# Designing a nanobody against a bacterial rhodanese

The target is a rhodanese from a Chromatiales bacterium, possibly a single domain of the full protein. The site lies mainly along a helix near its N-terminus and on neighbouring loops.

Target sequence: MKLKLGSKELVARAEREIETLTPGEVNERIGKEDVLLIDVRDYRELKKEGKIAGSINVPRGLLEFWIDPDSPYYKDFFDQAEEIIFHCALGLRSALAAQTVRKMGFENVSHMGGGFSQWVEDIGQVESVEK

Starting nanobody (VHH): DVQLVESGGGSVQAGGSLRLSCAASGRISDFKILAWFRQAPGKEREFVVAIWLKIDMTSYADSVKGRFTISVDNAKDTVYLQMNSLKPEDTAVYYCAASRNYGLLESAFQYWGLGTQVTVSS

Computed backbone of the complex, before any changes:
């Protein structure tokens, strides 16, 4: 099978459309009650490496169904969000997530560049996930 | 404080080639993204190509894909743009840009050169 667009190009196209925040910028915003920080990693990544305090795990493969109020899978923690910031491990999956949610009609969306890896380097705050 | 200086612009006939250089006054390895943008007369500045230095990823605008190649020489702190099969539509001022952060919106770039003119005649 030959793809017309590879994953690297999809990420680059997403980043030409959506805002990319540094970990420092994310850290300044996540203290606000109407800002939702969404971790699109697989839950096993959270268990292994920890999470950013206050983040909510919405695995990338479930996002479109959990954020849609007309879906039977809708999660009501989206009700209060006026700003949504996505992150993943390296900032690749989250670029695609942000682009998708913007296409679905939520305009105030961004993602964290460099992902959890860059967060650990720049900020260093990590919360263990209970088993 | 880093300065970027472009060179290598000029006039060529359609089908020709040019190689642009962008010399940095500091170490380019300190940046996360290096890019070229261009601005044609009467148009907004547009993305041409970027390279993510840490993950060796590149992305080209559709209009230049297959004709342009970005490369980096860390020893000389210089980024290049090889432009082949040039078209009159490629006529523009070409700007080198660099960022210590991720993101490809123009606002993501903190460092810009003054630009170099490329003119492609039919």

All structures and outcomes here are computed, and none has been tested in the laboratory. Residues are numbered sequentially along each chain, without an antibody scheme.

At the start, the nanobody's CDR2 lines the helix: Met57 lies against target Lys8, Trp52 against target Ala12, and Ser59 hydrogen bonds to target Glu9. In CDR3, Leu104 and Leu105 meet the helix around target Arg16, while Asn101 and Tyr102 reach the loops.

Each design mutates the baseline, the best nanobody so far, and is compared with it.

## 1. Ser59Thr and Tyr102Asp

With Ser59Thr and Tyr102Asp, predicted binding is essentially unchanged, and neither is kept. Thr59 exchanges the hydrogen bond to target Glu9 for one to Arg16 and touches Ala12. Tyr102 rests on target Gly113 and Gly114, whereas aspartate touches Gly113 and hydrogen bonds to the Gly114 backbone. The new contacts may roughly replace the old.

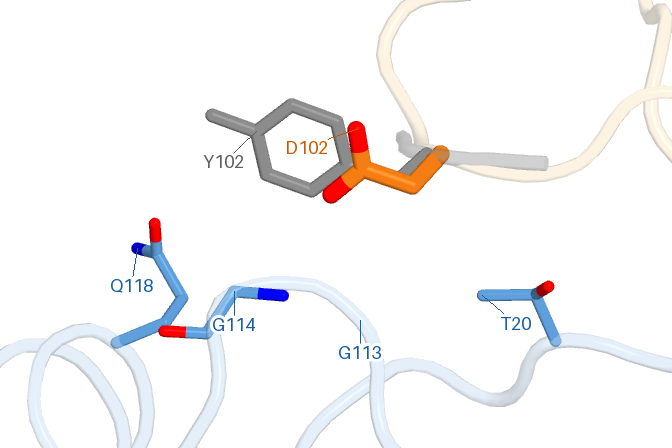
Tyr102Asp near target Gly113 and Gly114, with the old side chain gray, the new one orange and target residues blue. In every panel, a dashed line is a polar contact in that particular model; some don't hold up in repeat predictions, and the text doesn't count them.

## 2. Lys32Ser and Leu105Glu

Combining Lys32Ser with Leu105Glu brings a large predicted loss. In the baseline, Lys32 of CDR1 grazes target Gln118, and Leu105 leans on target Arg16. The variant cannot be placed reliably on the target. Putting a charge where leucine gives nonpolar contact may be costly, but the mutations cannot be separated.

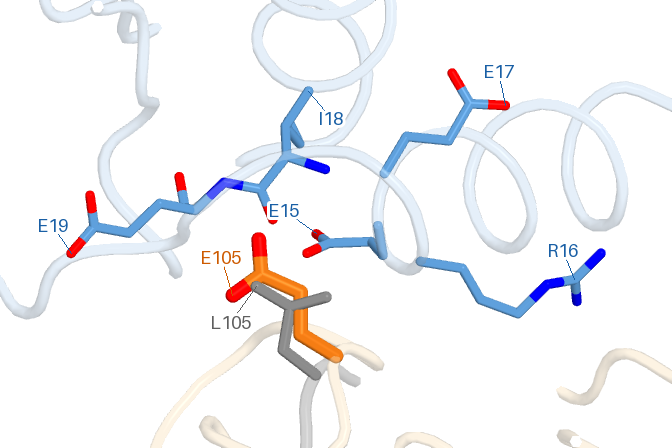
Leu105Glu beside target residues Glu15 to Glu19.

## 3. Trp52Val and Met57Glu

The design carrying Trp52Val and Met57Glu ranks far worse, and its position on the target is uncertain. Both original side chains offer nonpolar surface, to target Ala12 and Lys8 respectively. Shrinking one and charging the other plausibly removes too much of it, even though glutamate could in principle pair with lysine.

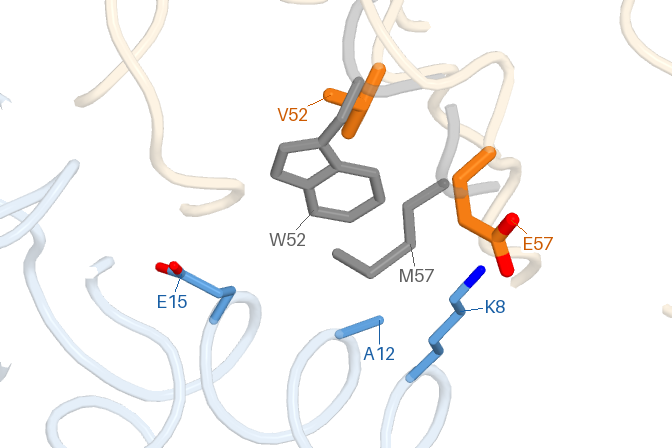
Trp52Val and Met57Glu with target Lys8, Ala12 and Glu15.

## 4. Ile33Val and Trp52Leu

Ile33Val with Trp52Leu leaves computed binding about level, so the starting design remains the baseline. Position 33 in CDR1 makes no lasting target contact in either form. Leu52 gives up the ring's contact with target Ala12, while binder Leu105 gains target Glu17. Tryptophan therefore seems dispensable at 52.

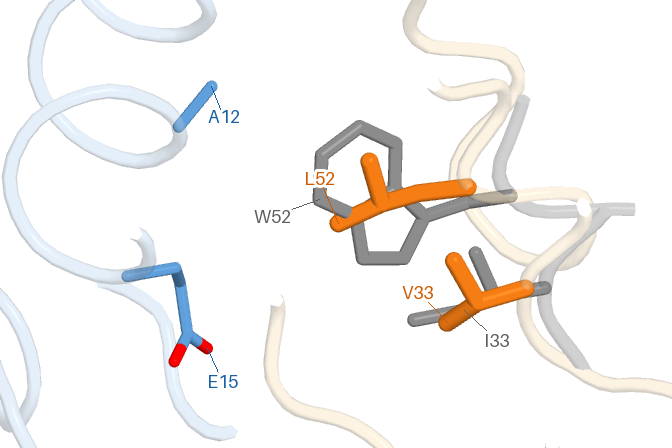
Ile33Val and Trp52Leu with target Ala12 and Glu15.

## 5. Ala108Asn

Ala108Asn improves predicted binding and enters the baseline. This CDR3 alanine has no persistent contact with the target, but asparagine hydrogen bonds to the backbone of target Thr20. The longer, polar side chain probably helps by reaching a partner that a methyl group cannot use.

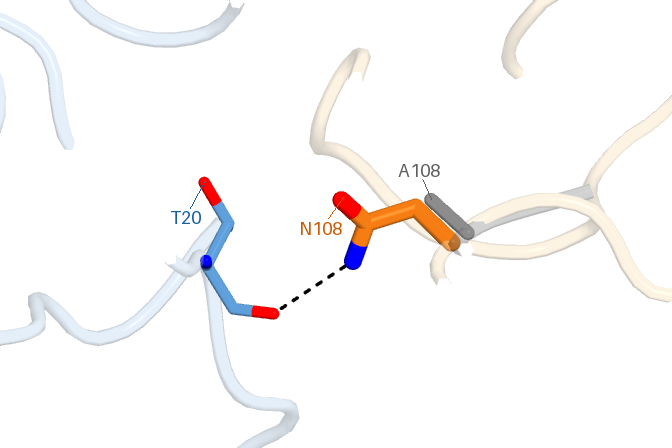
Ala108Asn beside target Thr20.

## 6. Asn101Val

Computed binding goes down with Asn101Val, and the mutation is dropped. Valine touches target Thr22 as asparagine does, but binder Leu105 loses target Arg16. A branched, nonpolar residue may suit this polar spot less well, or may shift CDR3.

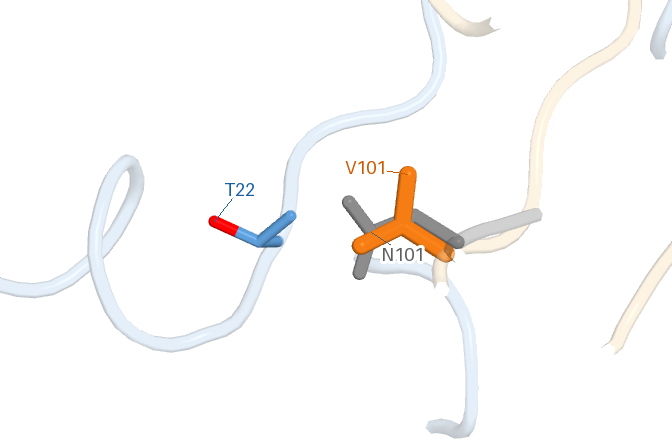
Asn101Val beside target Thr22.

## 7. Tyr102Phe and Gly103Leu

Tyr102Phe and Gly103Leu together sharply reduce predicted binding, leaving no dependable model of the complex. Phenylalanine removes the hydroxyl from the ring lying on target Gly113 and Gly114. Leucine adds bulk where glycine only brushes target Glu15 and Thr20. Crowding or lost backbone freedom is plausible, though either mutation could be responsible.

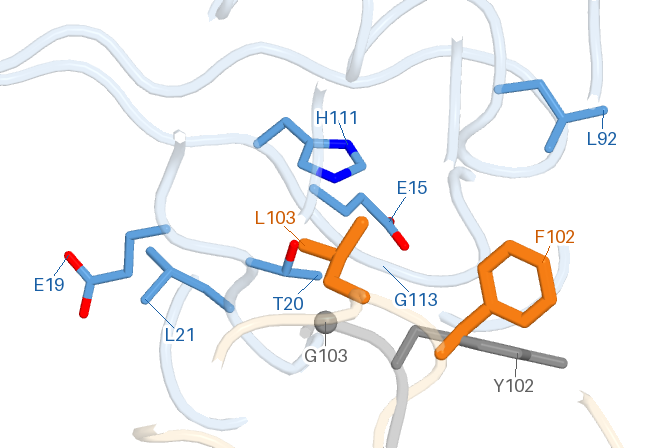
Tyr102Phe and Gly103Leu laid onto the earlier design's pose, near target Glu15, Thr20 and Gly113.

## 8. Lys32Tyr and Leu105Ile

Pairing Lys32Tyr with Leu105Ile gives a design that ranks worse. In this baseline, Lys32 hydrogen bonds to target Gln118, which tyrosine hardly reaches. Leu105 spans target Arg16, Ile18 and Glu19, while isoleucine retains only Glu19. Either loss could matter.

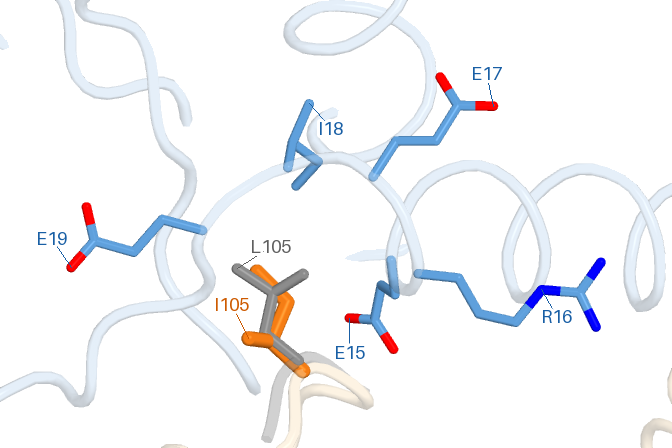
Leu105Ile with target residues Glu15 to Glu19.

## 9. Ile55Leu and Met57Trp

Ile55Leu and Met57Trp yield a predicted gain, and both are carried forward. Trp57 keeps methionine's contact with target Lys8 and extends to Leu92, while position 55 has no stable contact before or after. The broad ring may supply useful nonpolar packing, although its effect is not isolated. The gain comes despite binder Lys32 losing its hydrogen bond to target Gln118.

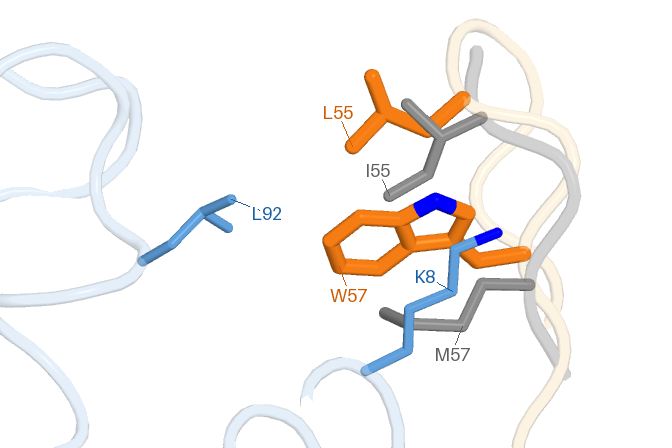
Ile55Leu and Met57Trp near target Lys8 and Leu92.

## 10. Leu104Ser

Predicted binding is reduced by Leu104Ser. Leucine covers target Ala12, Glu15 and Arg16, neighbours on one helix face, but serine reaches only Glu15. New hydrogen bonds, from binder Trp57 to the target Lys8 backbone and from binder Ser59 to target Arg16, apparently cannot replace that packing.

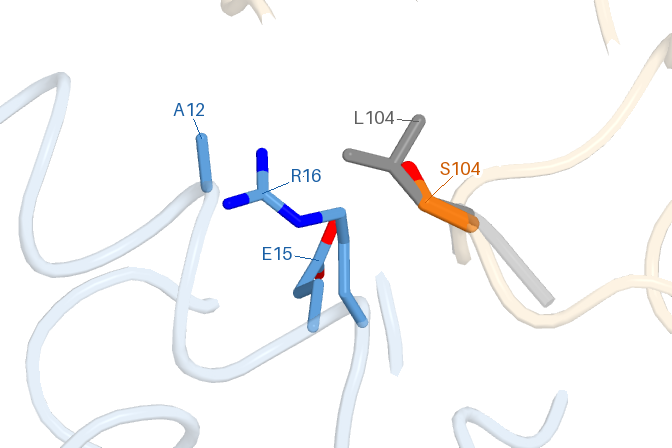
Leu104Ser with target Ala12, Glu15 and Arg16.

## 11. Lys32Ser and Leu105Arg

With Lys32Ser and Leu105Arg, computed binding goes down. Ser32 loses a faint contact with target Gln118. Arg105 keeps target Arg16 and hydrogen bonds to the Glu17 backbone, but leaves Ile18 and Glu19 and approaches the target's own Arg102. Lost packing and charge repulsion may outweigh the additions, which include a backbone hydrogen bond between binder Leu104 and target Glu15.

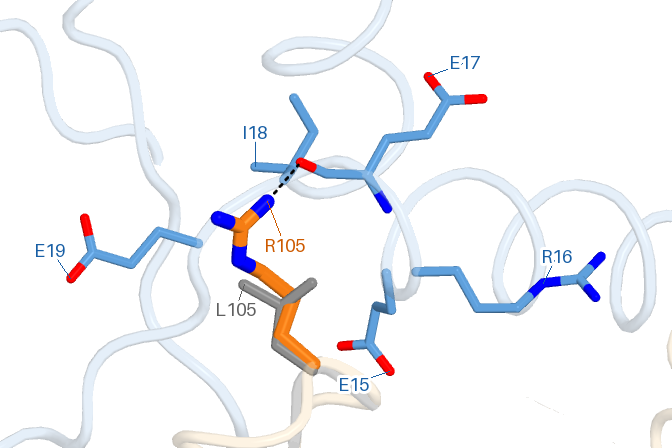
Leu105Arg beside target residues Glu15 to Glu19.

## 12. Trp52Leu and Asn101Arg

With Trp52Leu and Asn101Arg, computed binding goes up, and both join the baseline. Arg101 retains target Thr22, hydrogen bonds to the Thr20 backbone and forms a salt bridge with Glu25. Leu52 only skims target Ala12 and Glu15, where tryptophan rested on Ala12. Nearby, binder Leu55 gains contact with target Leu92 and a backbone hydrogen bond to Lys8, and binder Trp57 hydrogen bonds to target Glu9.

Since Trp52Leu is part of a neutral pair in design 4, arginine is the likelier contributor, but the smaller leucine may also let CDR2 settle.

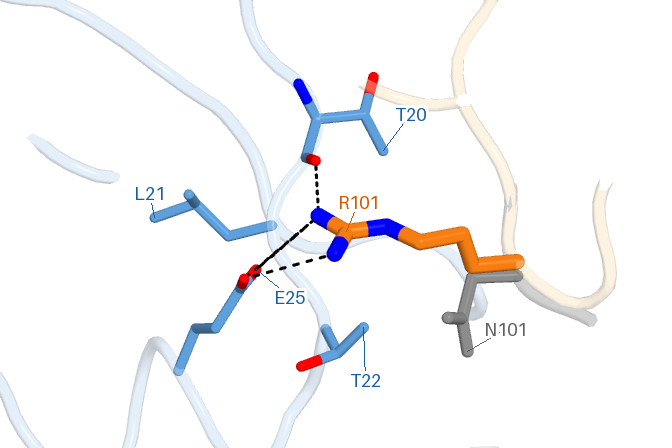
Asn101Arg with target Thr20, Leu21, Thr22 and Glu25.

## 13. Thr58Tyr and Tyr102Ser

Thr58Tyr plus Tyr102Ser produces a predicted loss. Position 58 in CDR2 stays in marginal contact with target Glu9. Ser102 only grazes target Gly113 and Gly114, along with Glu15 and Thr20. Serine may be too short to engage the glycines as tyrosine does by packing, or as aspartate does with its hydrogen bond in design 1.

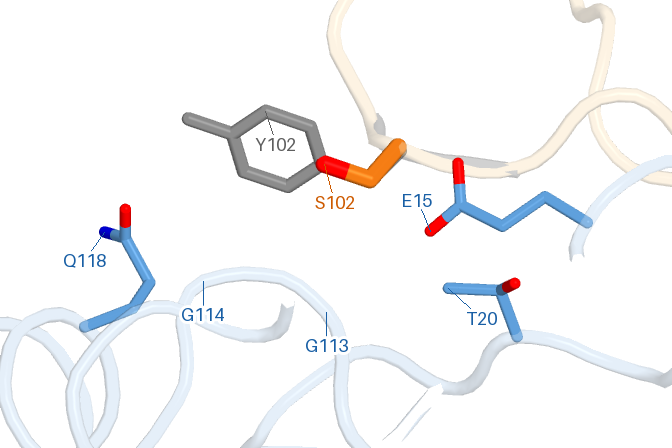
Tyr102Ser near target Glu15, Thr20, Gly113 and Gly114.

## 14. Leu55Phe and Leu104Glu

The combination of Leu55Phe and Leu104Glu ranks far worse. Phe55 trades target Lys8 and Leu92 for Leu90. Glu104 still touches target Glu15, but loses the backbone hydrogen bond to it and the contacts with Ala12 and Arg16. Binder Trp57 and Asn108 also lose their hydrogen bonds to the target. An acid beside target Glu15, extra bulk at 55, or both may unsettle the wider interface.

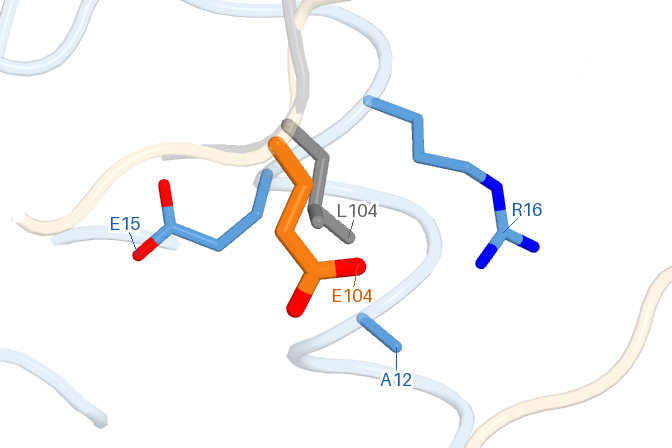
Leu104Glu with target Ala12, Glu15 and Arg16.

## 15. Leu105Ile

On its own, Leu105Ile reduces predicted binding and is not kept. Leucine runs along target Arg16, Glu17, Ile18 and Glu19, and isoleucine keeps all but Arg16. The two are isomers, so shape is the likely cause: isoleucine branches closer to the backbone and misses Arg16, as in design 8.

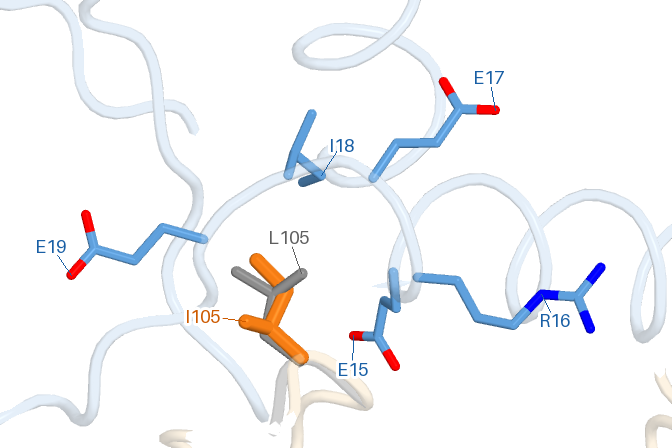
Leu105Ile alongside target residues Glu15 to Glu19.

## The best design and what this target favors

Design 12 is the best overall and ranks far better than the start, with a confidently predicted interface. It carries Trp52Leu, Ile55Leu, Met57Trp, Asn101Arg and Ala108Asn.

Final nanobody: DVQLVESGGGSVQAGGSLRLSCAASGRISDFKILAWFRQAPGKEREFVVAILLKLDWTSYADSVKGRFTISVDNAKDTVYLQMNSLKPEDTAVYYCAASRRYGLLESNFQYWGLGTQVTVSS

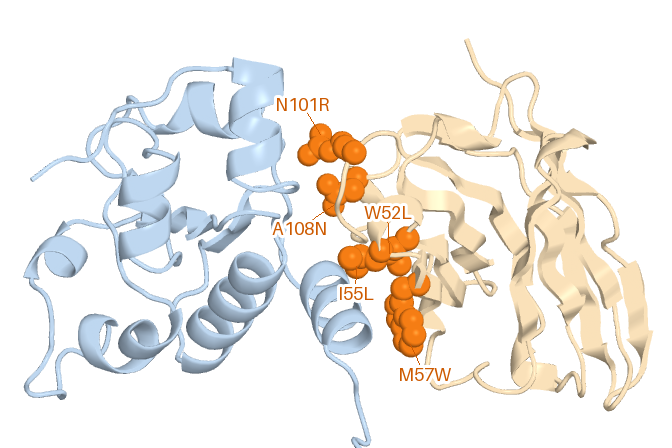
The final complex, with the target pale blue, the binder pale orange and side chains that differ from the start as orange spheres.

The predictions favor leucines at binder positions 104 and 105, covering target Ala12 and Glu15 to Glu19. This stretch is rich in charged residues, but their carbon stems offer nonpolar surface. In CDR2, the favored combination is a large aromatic at 57, against target Lys8 and Glu9, with leucine at 55 against target Leu92. Position 52 needs no ring.

Polar residues are favored where they reach a partner: Asn108 and Arg101 at the target Thr20 backbone, with the arginine extending to target Glu25. Position 102 appears to need a side chain that engages target Gly113 and Gly114, as tyrosine does. In the framework, Phe47 meets target Arg16, and Asp62 pairs with target Arg13, which also lies near the like charge of binder Lys65. No mutation tests these framework positions.

The predictions argue against a small or acidic residue at 104, a charge or isoleucine at 105, and valine at 101. Glutamate at 57, serine at 102 and bulk at Gly103 also look best avoided, though these, like the charges at 104 and 105, appear only alongside a second mutation.